# Antibody Fv design against a Paenibacillus LytTR family DNA-binding domain-containing protein

Target sequence (residues written without a prefix): MEIYGVGASADGKDIQKFDLMEDVEYIKVRNKIPVFHTTKGVFYQVVTLKQLEAWLYPYGFRKLDKTNLVNIAKITKVDYENRLVYFENGSYTTVSIYKLPELKKMLEERDDIL

Starting Fv (H: heavy, L: light, each numbered sequentially): VH: QVQLVQSGAEVKKPGSSVKVSCKASGGSINDFIVSWVRQAPGQGLEWMGWIIPIFDITNYAQKFQGRVIITADESSNTAYMELNSLKSEDTAVYYCAKIDELFLMPPPPPPPSDEDIWGQGTMVTVSS VL: DIVLTQTPLSLPVSLGDQASISCRSSQSLLDSNGVNFLHWYLQKPGQSPKLLIYKASNRASGVPDRFSGSGSGTDFTLKISRVEAEDLGVYFCSQTYNFKKITFGAGTKLELK

This is the structural model for those sequences.
Amino acid sequence: MEIYGVGASADGKDIQKFDLMEDVEYIKVRNKIPVFHTTKGVFYQVVTLKQLEAWLYPYGFRKLDKTNLVNIAKITKVDYENRLVYFENGSYTTVSIYKLPELKKMLEERDDIL
Amino acid sequence: QVQLVQSGAEVKKPGSSVKVSCKASGGSINDFIVSWVRQAPGQGLEWMGWIIPIFDITNYAQKFQGRVIITADESSNTAYMELNSLKSEDTAVYYCAKIDELFLMPPPPPPPSDEDIWGQGTMVTVSS
Amino acid sequence: DIVLTQTPLSLPVSLGDQASISCRSSQSLLDSNGVNFLHWYLQKPGQSPKLLIYKASNRASGVPDRFSGSGSGTDFTLKISRVEAEDLGVYFCSQTYNFKKITFGAGTKLELK
Repeated sequence: MEIYGVGASADGKDIQKFDLMEDVEYIKVRNKIPVFHTTKGVFYQVVTLKQLEAWLYPYGFRKLDKTNLVNIAKITKVDYENRLVYFENGSYTTVSIYKLPELKKMLEERDDIL
Repeated sequence: QVQLVQSGAEVKKPGSSVKVSCKASGGSINDFIVSWVRQAPGQGLEWMGWIIPIFDITNYAQKFQGRVIITADESSNTAYMELNSLKSEDTAVYYCAKIDELFLMPPPPPPPSDEDIWGQGTMVTVSS
Repeated sequence: DIVLTQTPLSLPVSLGDQASISCRSSQSLLDSNGVNFLHWYLQKPGQSPKLLIYKASNRASGVPDRFSGSGSGTDFTLKISRVEAEDLGVYFCSQTYNFKKITFGAGTKLELK
């Protein structure tokens, strides 16, 4: 699913395309702006995290902390002691203590193929 | 609820400039993409340009390139459209509108958070 | 430029009639995700335009279910199943497929016979 966001270019900022399912690892709010952390770089959007949560829920995105929205399929490792989730290239975001039981269950269900 | 309130009607001479304001309430101007659209008397709608205020990215219709300047000011929560070198054919109602949900949102669209938001319009009359 | 051609330009009706308005685009408005970036607005006399239908077939908040949008690619239709007095005015289609050059149809005036 291709979407638009503001990303870096040779001439400054411009609107660019990236793939939601293939490229996006997590979304985190910085200074009230949702920031899409992707394998192709960082992209920005003007919509709210609340709108993104409602929209992206059917695609396996879940809120793990008050300021993020995480693509559960892209999590490669969890540090339960420090409450961090990691992605392929070592990028990471946080999970609140209240969300740890849910995260553990979601990862078990994701990994339960057999 | 988000609202857009525009400045009052103006009468201008040819060759002068006009600057129309669009004040947001119920939300920050930095949360919107603001579009400017005009409508000449008895005619259809004509897109002039848009701004993404938080990133200060503007895009203008080619017809207005070089004559239009769209800006936004976070401290006053207001967007502005300035049209220079006015001609009689620039006589129109000028609208500001929030449009971020129409072109950046992927499918399926999220539930609408609010209805489409338009300012009340500003009549600009250009006459000698 | 993407040109939107509306037909008819004037549509006289009686209250309770079904009404149908066409918008034809010079280019496909269907993106790679299967979404049509075609929108419908109603402008009542003395008022700002108000969004009715976005992305071809989605009703905006507060829009009655007697309004429906259909079509894909280059051909789009707005239907009103039972026209009410509050539905009178000018209907515009608009495209944002080319978000760097937004365009509008010329409008269709829905008016009493």

All structures and outcomes here were predicted by computation, and none was measured in the lab.

## 1. H:L104I and L:K100L

H:L104I with L:K100L gave a large predicted loss, and the starting design remained the incumbent. H:L104 in CDR-H3 had only grazed Q45, whereas L:K100 in CDR-L3 had formed a salt bridge with D14. Leucine cannot pair with that acid, a plausible cause, but the variant could not be placed reliably and neither replacement was tested alone.

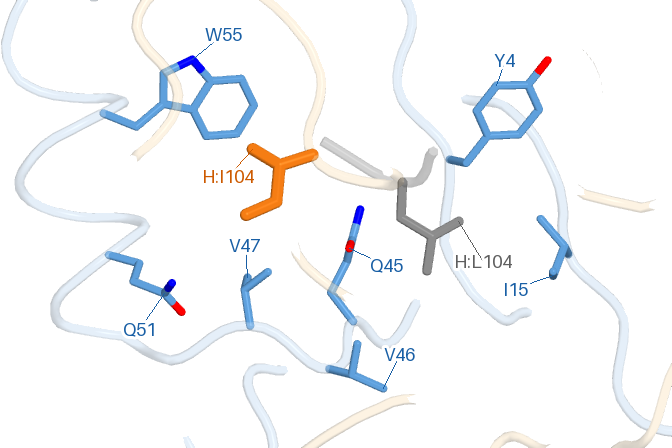
H:L104I laid onto the earlier pose near Y4, Q45 and W55, with the old side chain gray, the new one orange and target residues blue. Here and below, any dashes link polar atoms that lie close in one sampled model; the text counts only contacts that most of the models share.

## 2. H:I33N and H:F103G

Predicted affinity fell with H:I33N and H:F103G, and both were dropped. H:I33 in CDR-H1 had rested against V46, a nonpolar partner ill suited to asparagine. H:F103 had only brushed Y4, though glycine may have loosened CDR-H3. The variant's binding mode was uncertain.

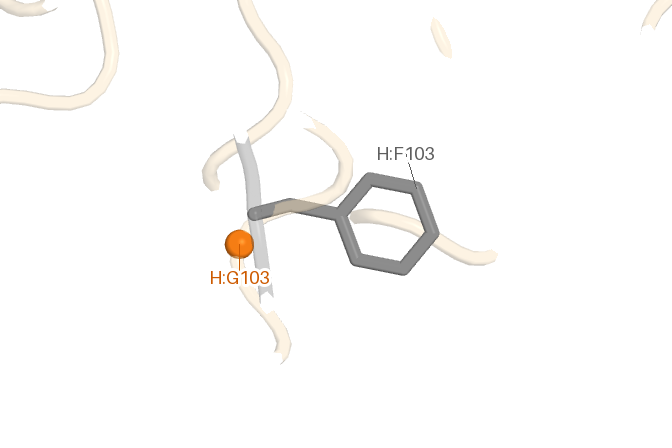
H:F103G, with no target residue close enough to be drawn.

## 3. H:P107Y and L:Y97I

The variant carrying H:P107Y and L:Y97I was a better predicted binder and became the incumbent. H:P107 in CDR-H3 had skimmed M1, W55 and Y59, while the larger tyrosine settled against M1, whose flexible side chain suits an aromatic ring. L:97 in CDR-L3 had no persistent target contact before or after. The contacts pointed to the tyrosine, but its effect was not isolated.

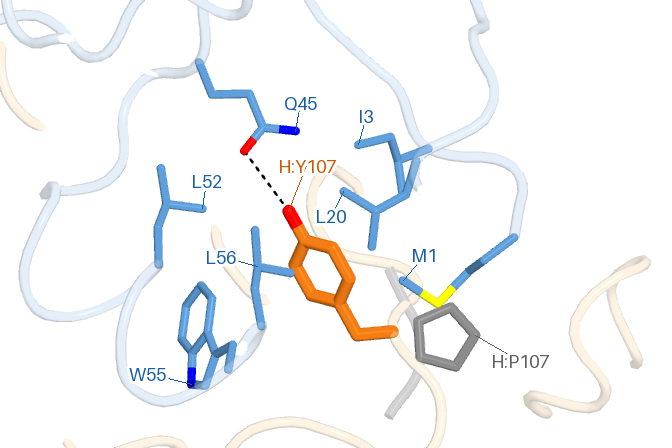
H:P107Y with M1, Q45, L52, W55 and L56.

## 4. H:I57R and H:P108Y

H:I57R with H:P108Y underperformed badly in silico and was discarded. H:I57 in CDR-H2 had lain against V6 and K13, so arginine may have spoiled a nonpolar fit while bringing like charges together. H:P108 had been at the edge of Y59, and losing its ring could have reshaped CDR-H3. No dependable pose emerged to check either idea.

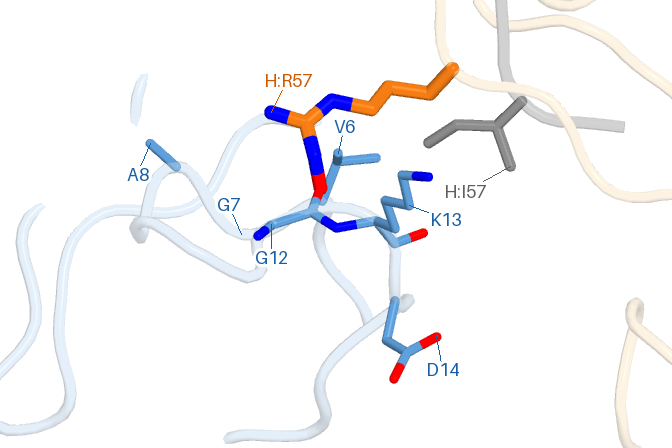
H:I57R with V6, K13 and D14.

## 5. H:F55V and H:Y107L

Predicted binding was sharply reduced by H:F55V and H:Y107L, leaving the incumbent in place. H:F55 in CDR-H2 had nestled among V6, I33 and Y44, and H:Y107 had covered M1. The new contacts could not be resolved. Both replacements kept a hydrophobic side chain, suggesting that size or aromatic shape mattered at one or both sites.

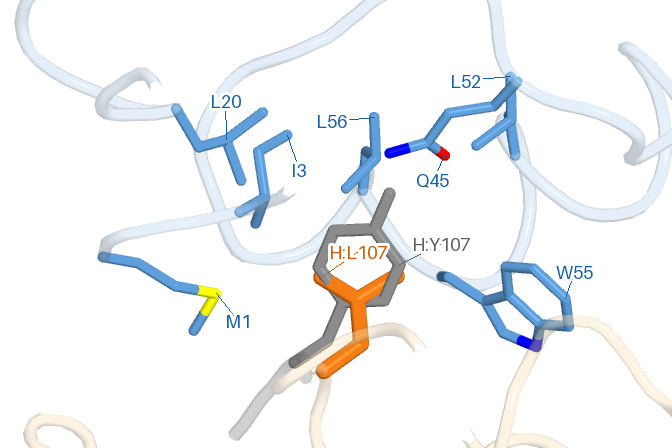
H:Y107L with M1, I3, L52, W55 and L56.

## 6. H:F55G and H:P112G

Combining H:F55G with H:P112G produced a large predicted loss, and neither was kept. Glycine removed the ring that had met V6, I33 and Y44. H:P112 had no lasting target contact, but may have stiffened the proline-rich CDR-H3. The variant had no well-defined position on the target.

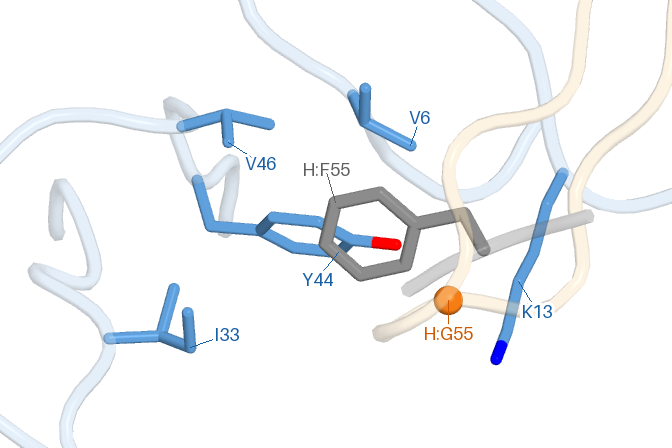
H:F55G with V6, I33 and Y44.

## 7. H:I57S and L:S32D

With H:I57S and L:S32D, predicted affinity fell steeply, so the incumbent stood. Serine offered little of the nonpolar surface that H:I57 had presented to V6 and K13. L:S32 in CDR-L1 had hydrogen-bonded to E2, which would tend to repel aspartate. Either could explain the result, since no trustworthy pose was obtained.

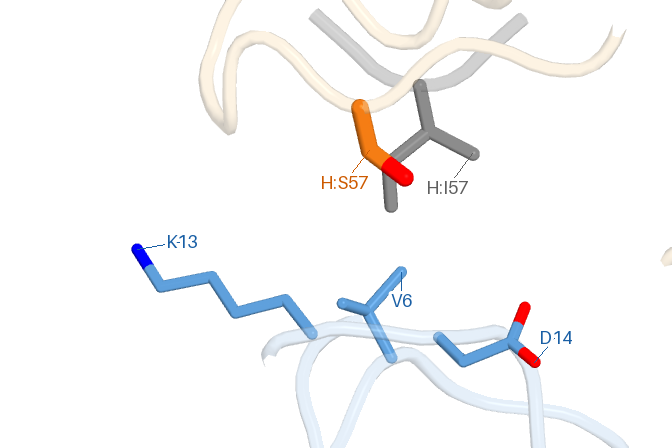
H:I57S with V6, K13 and D14.

## 8. H:F55G and H:P111D

H:F55G paired with H:P111D made a much poorer predicted binder, whose placement was unresolved, and it was set aside. In the incumbent, H:P111 had leaned on W55, whose ring face suits proline better than aspartate. Every variant that shrank H:F55 had now lost heavily, consistent with a need for its ring at V6, I33 and Y44, although each carried a second replacement.

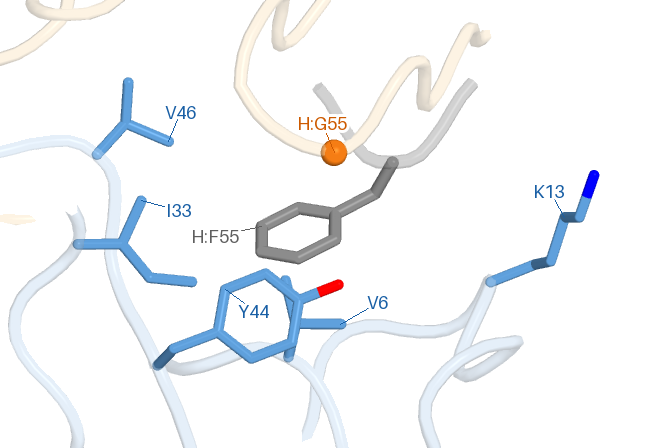
H:F55G with V6, K13, I33, Y44 and V46.

## 9. H:Y107F

H:Y107F left predicted binding essentially unchanged, and tyrosine was retained. Phenylalanine kept the M1 contact and also reached W55 and L56 on a target helix, without a net benefit. The hydroxyl therefore appeared dispensable in this background.

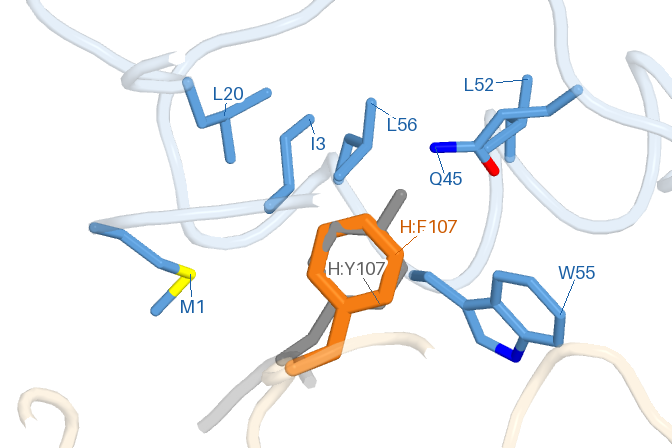
H:Y107F with M1, W55 and L56.

## 10. H:E101W

H:E101W gave a predicted gain and was carried forward. The glutamate in CDR-H3 had hydrogen-bonded to Q51, whereas tryptophan lay across Q45, V46 and V47. Covering these valines with a broad ring probably outweighed the lost bond. Nearby contacts shifted too: H:L102 met W55, H:P106 met M1, and H:M105 moved from W55 to Y4.

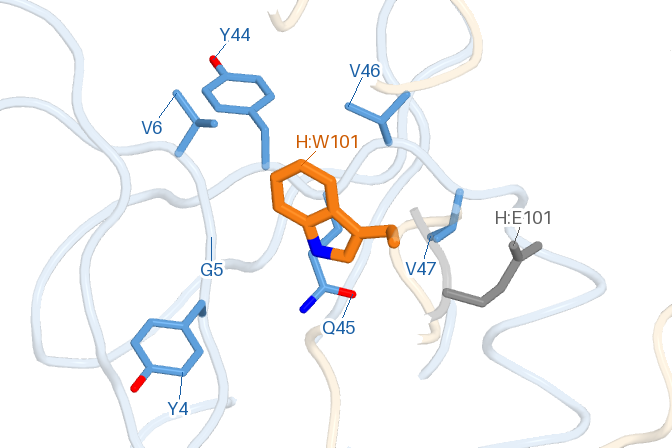
H:E101W with Q45, V46 and V47.

## 11. H:M105S and L:N33D

Predicted affinity dropped sharply with H:M105S and L:N33D, and both were rejected. H:M105 had sat against I3 and Y4, a hydrophobic stretch that serine would cover poorly. L:N33 in CDR-L1 had touched M1 and hydrogen-bonded to the E2 backbone. Aspartate lacks the amide donor and would add negative charge near E2. With the pose uncertain, both explanations remained inferences.

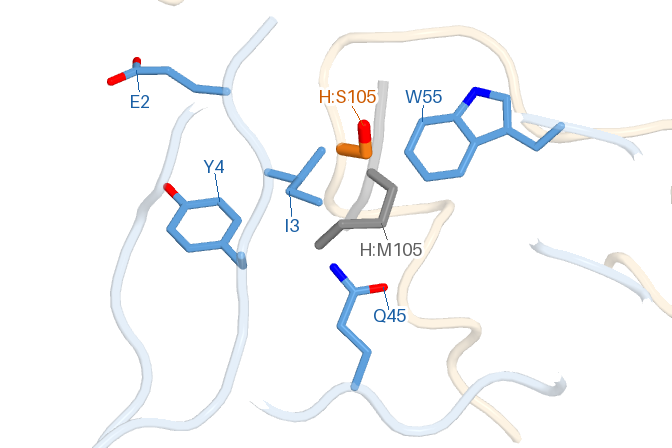
H:M105S with E2, I3 and Y4.

## 12. H:D31Q

Predicted binding was about the same after H:D31Q, which was not adopted. Both side chains made only glancing contact with V46, so the charge at this peripheral CDR-H1 position seemed to matter little.

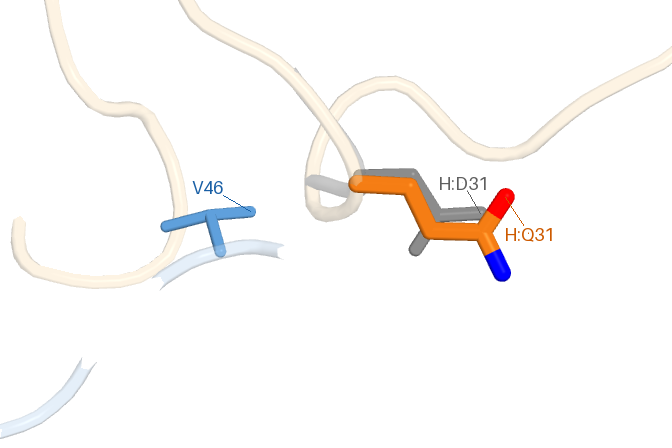
H:D31Q beside V46.

## 13. H:L102Y and L:K101S

H:L102Y with L:K101S outperformed the incumbent in silico and replaced it. Tyrosine kept leucine's contact with W55 while offering an aromatic partner. Elsewhere in CDR-H3, H:Y107 gained contact with Q45, H:P108 with W55, and the H:P110 backbone hydrogen-bonded to W55. L:101 in CDR-L3 never engaged the target consistently. The loop may have seated better, but neither replacement could be credited alone.

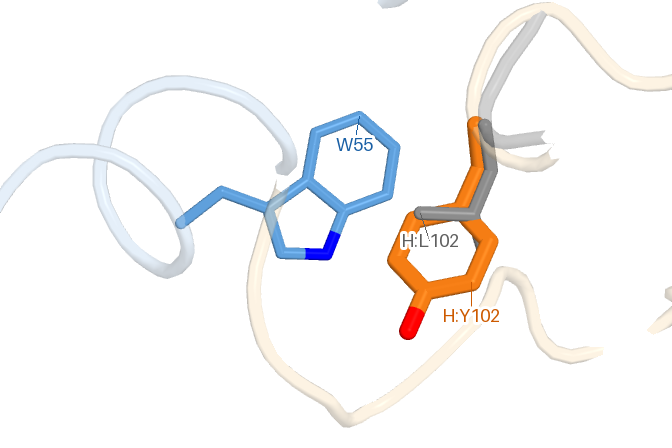
H:L102Y beside W55.

## 14. H:Y107R and H:P112G

H:Y107R and H:P112G together caused a large predicted loss and were not kept. H:Y107 had contacted M1, Q45, L52, W55 and L56 and hydrogen-bonded to Q45. Arginine left this mostly nonpolar site to touch and hydrogen-bond with Y59. Glycine gave up the contacts H:P112 had by then made with Q51 and W55.

H:M105 also shifted from Y4 and Q45 to W55, and H:P108 lost W55. New contacts of H:F55 with I33 and H:L104 with Y4 apparently did not compensate for the rearranged loop.

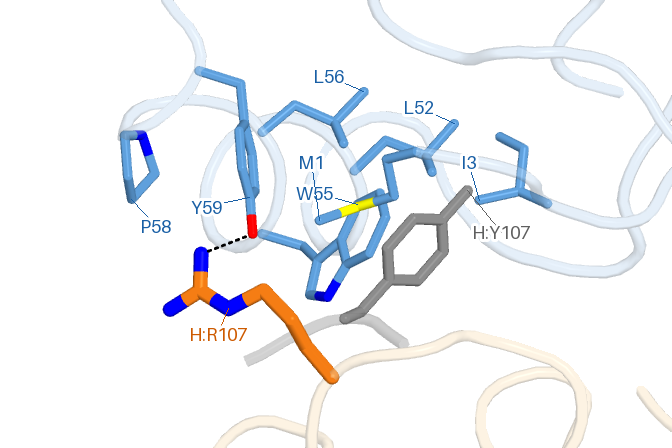
H:Y107R with M1, L52, W55, L56 and Y59.

## Final design

Variant 13 was the best overall, a far better predicted binder than the start, with a confidently modelled interface. It carried H:E101W, H:L102Y, H:P107Y, L:Y97I and L:K101S.

Final sequence: VH: QVQLVQSGAEVKKPGSSVKVSCKASGGSINDFIVSWVRQAPGQGLEWMGWIIPIFDITNYAQKFQGRVIITADESSNTAYMELNSLKSEDTAVYYCAKIDWYFLMPYPPPPPSDEDIWGQGTMVTVSS VL: DIVLTQTPLSLPVSLGDQASISCRSSQSLLDSNGVNFLHWYLQKPGQSPKLLIYKASNRASGVPDRFSGSGSGTDFTLKISRVEAEDLGVYFCSQTINFKSITFGAGTKLELK

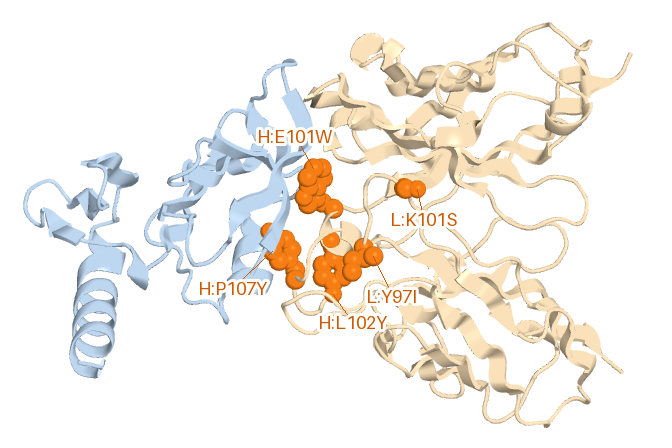
The final complex, with the target pale blue, the binder pale orange and side chains that differ from the start as orange spheres.

## What the predictions favored

The predictions favored a largely hydrophobic interface with aromatic side chains in CDR-H3: tryptophan at H:101 over G5 and Q45–V47, tyrosine at H:102 against W55, and a ring at H:107 between M1 and the L52–L56 helix. Only H:E101W was isolated as a gain. H:M105 covered I3 and Y4, while the loop's prolines lined M1, Q51, W55 and Y59.

The best design also kept nonpolar CDR-H2 contacts: H:F55 at V6 and Y44, H:I57 at V6 and K13, H:I54 at I33, and H:W50 and H:I52 at I15. The light chain supplied L:F99 at Y4 and I15, L:N33 at M1, and the positive L:K100 opposite D14.

Paired replacements suggested avoiding small residues at H:55, polar or charged ones at H:33, H:57 and H:105, and leucine or arginine at H:107. With the same uncertainty, the predictions disfavored acids near E2, loss of the D14 salt bridge, and replacement of the prolines at H:108, H:111 and H:112.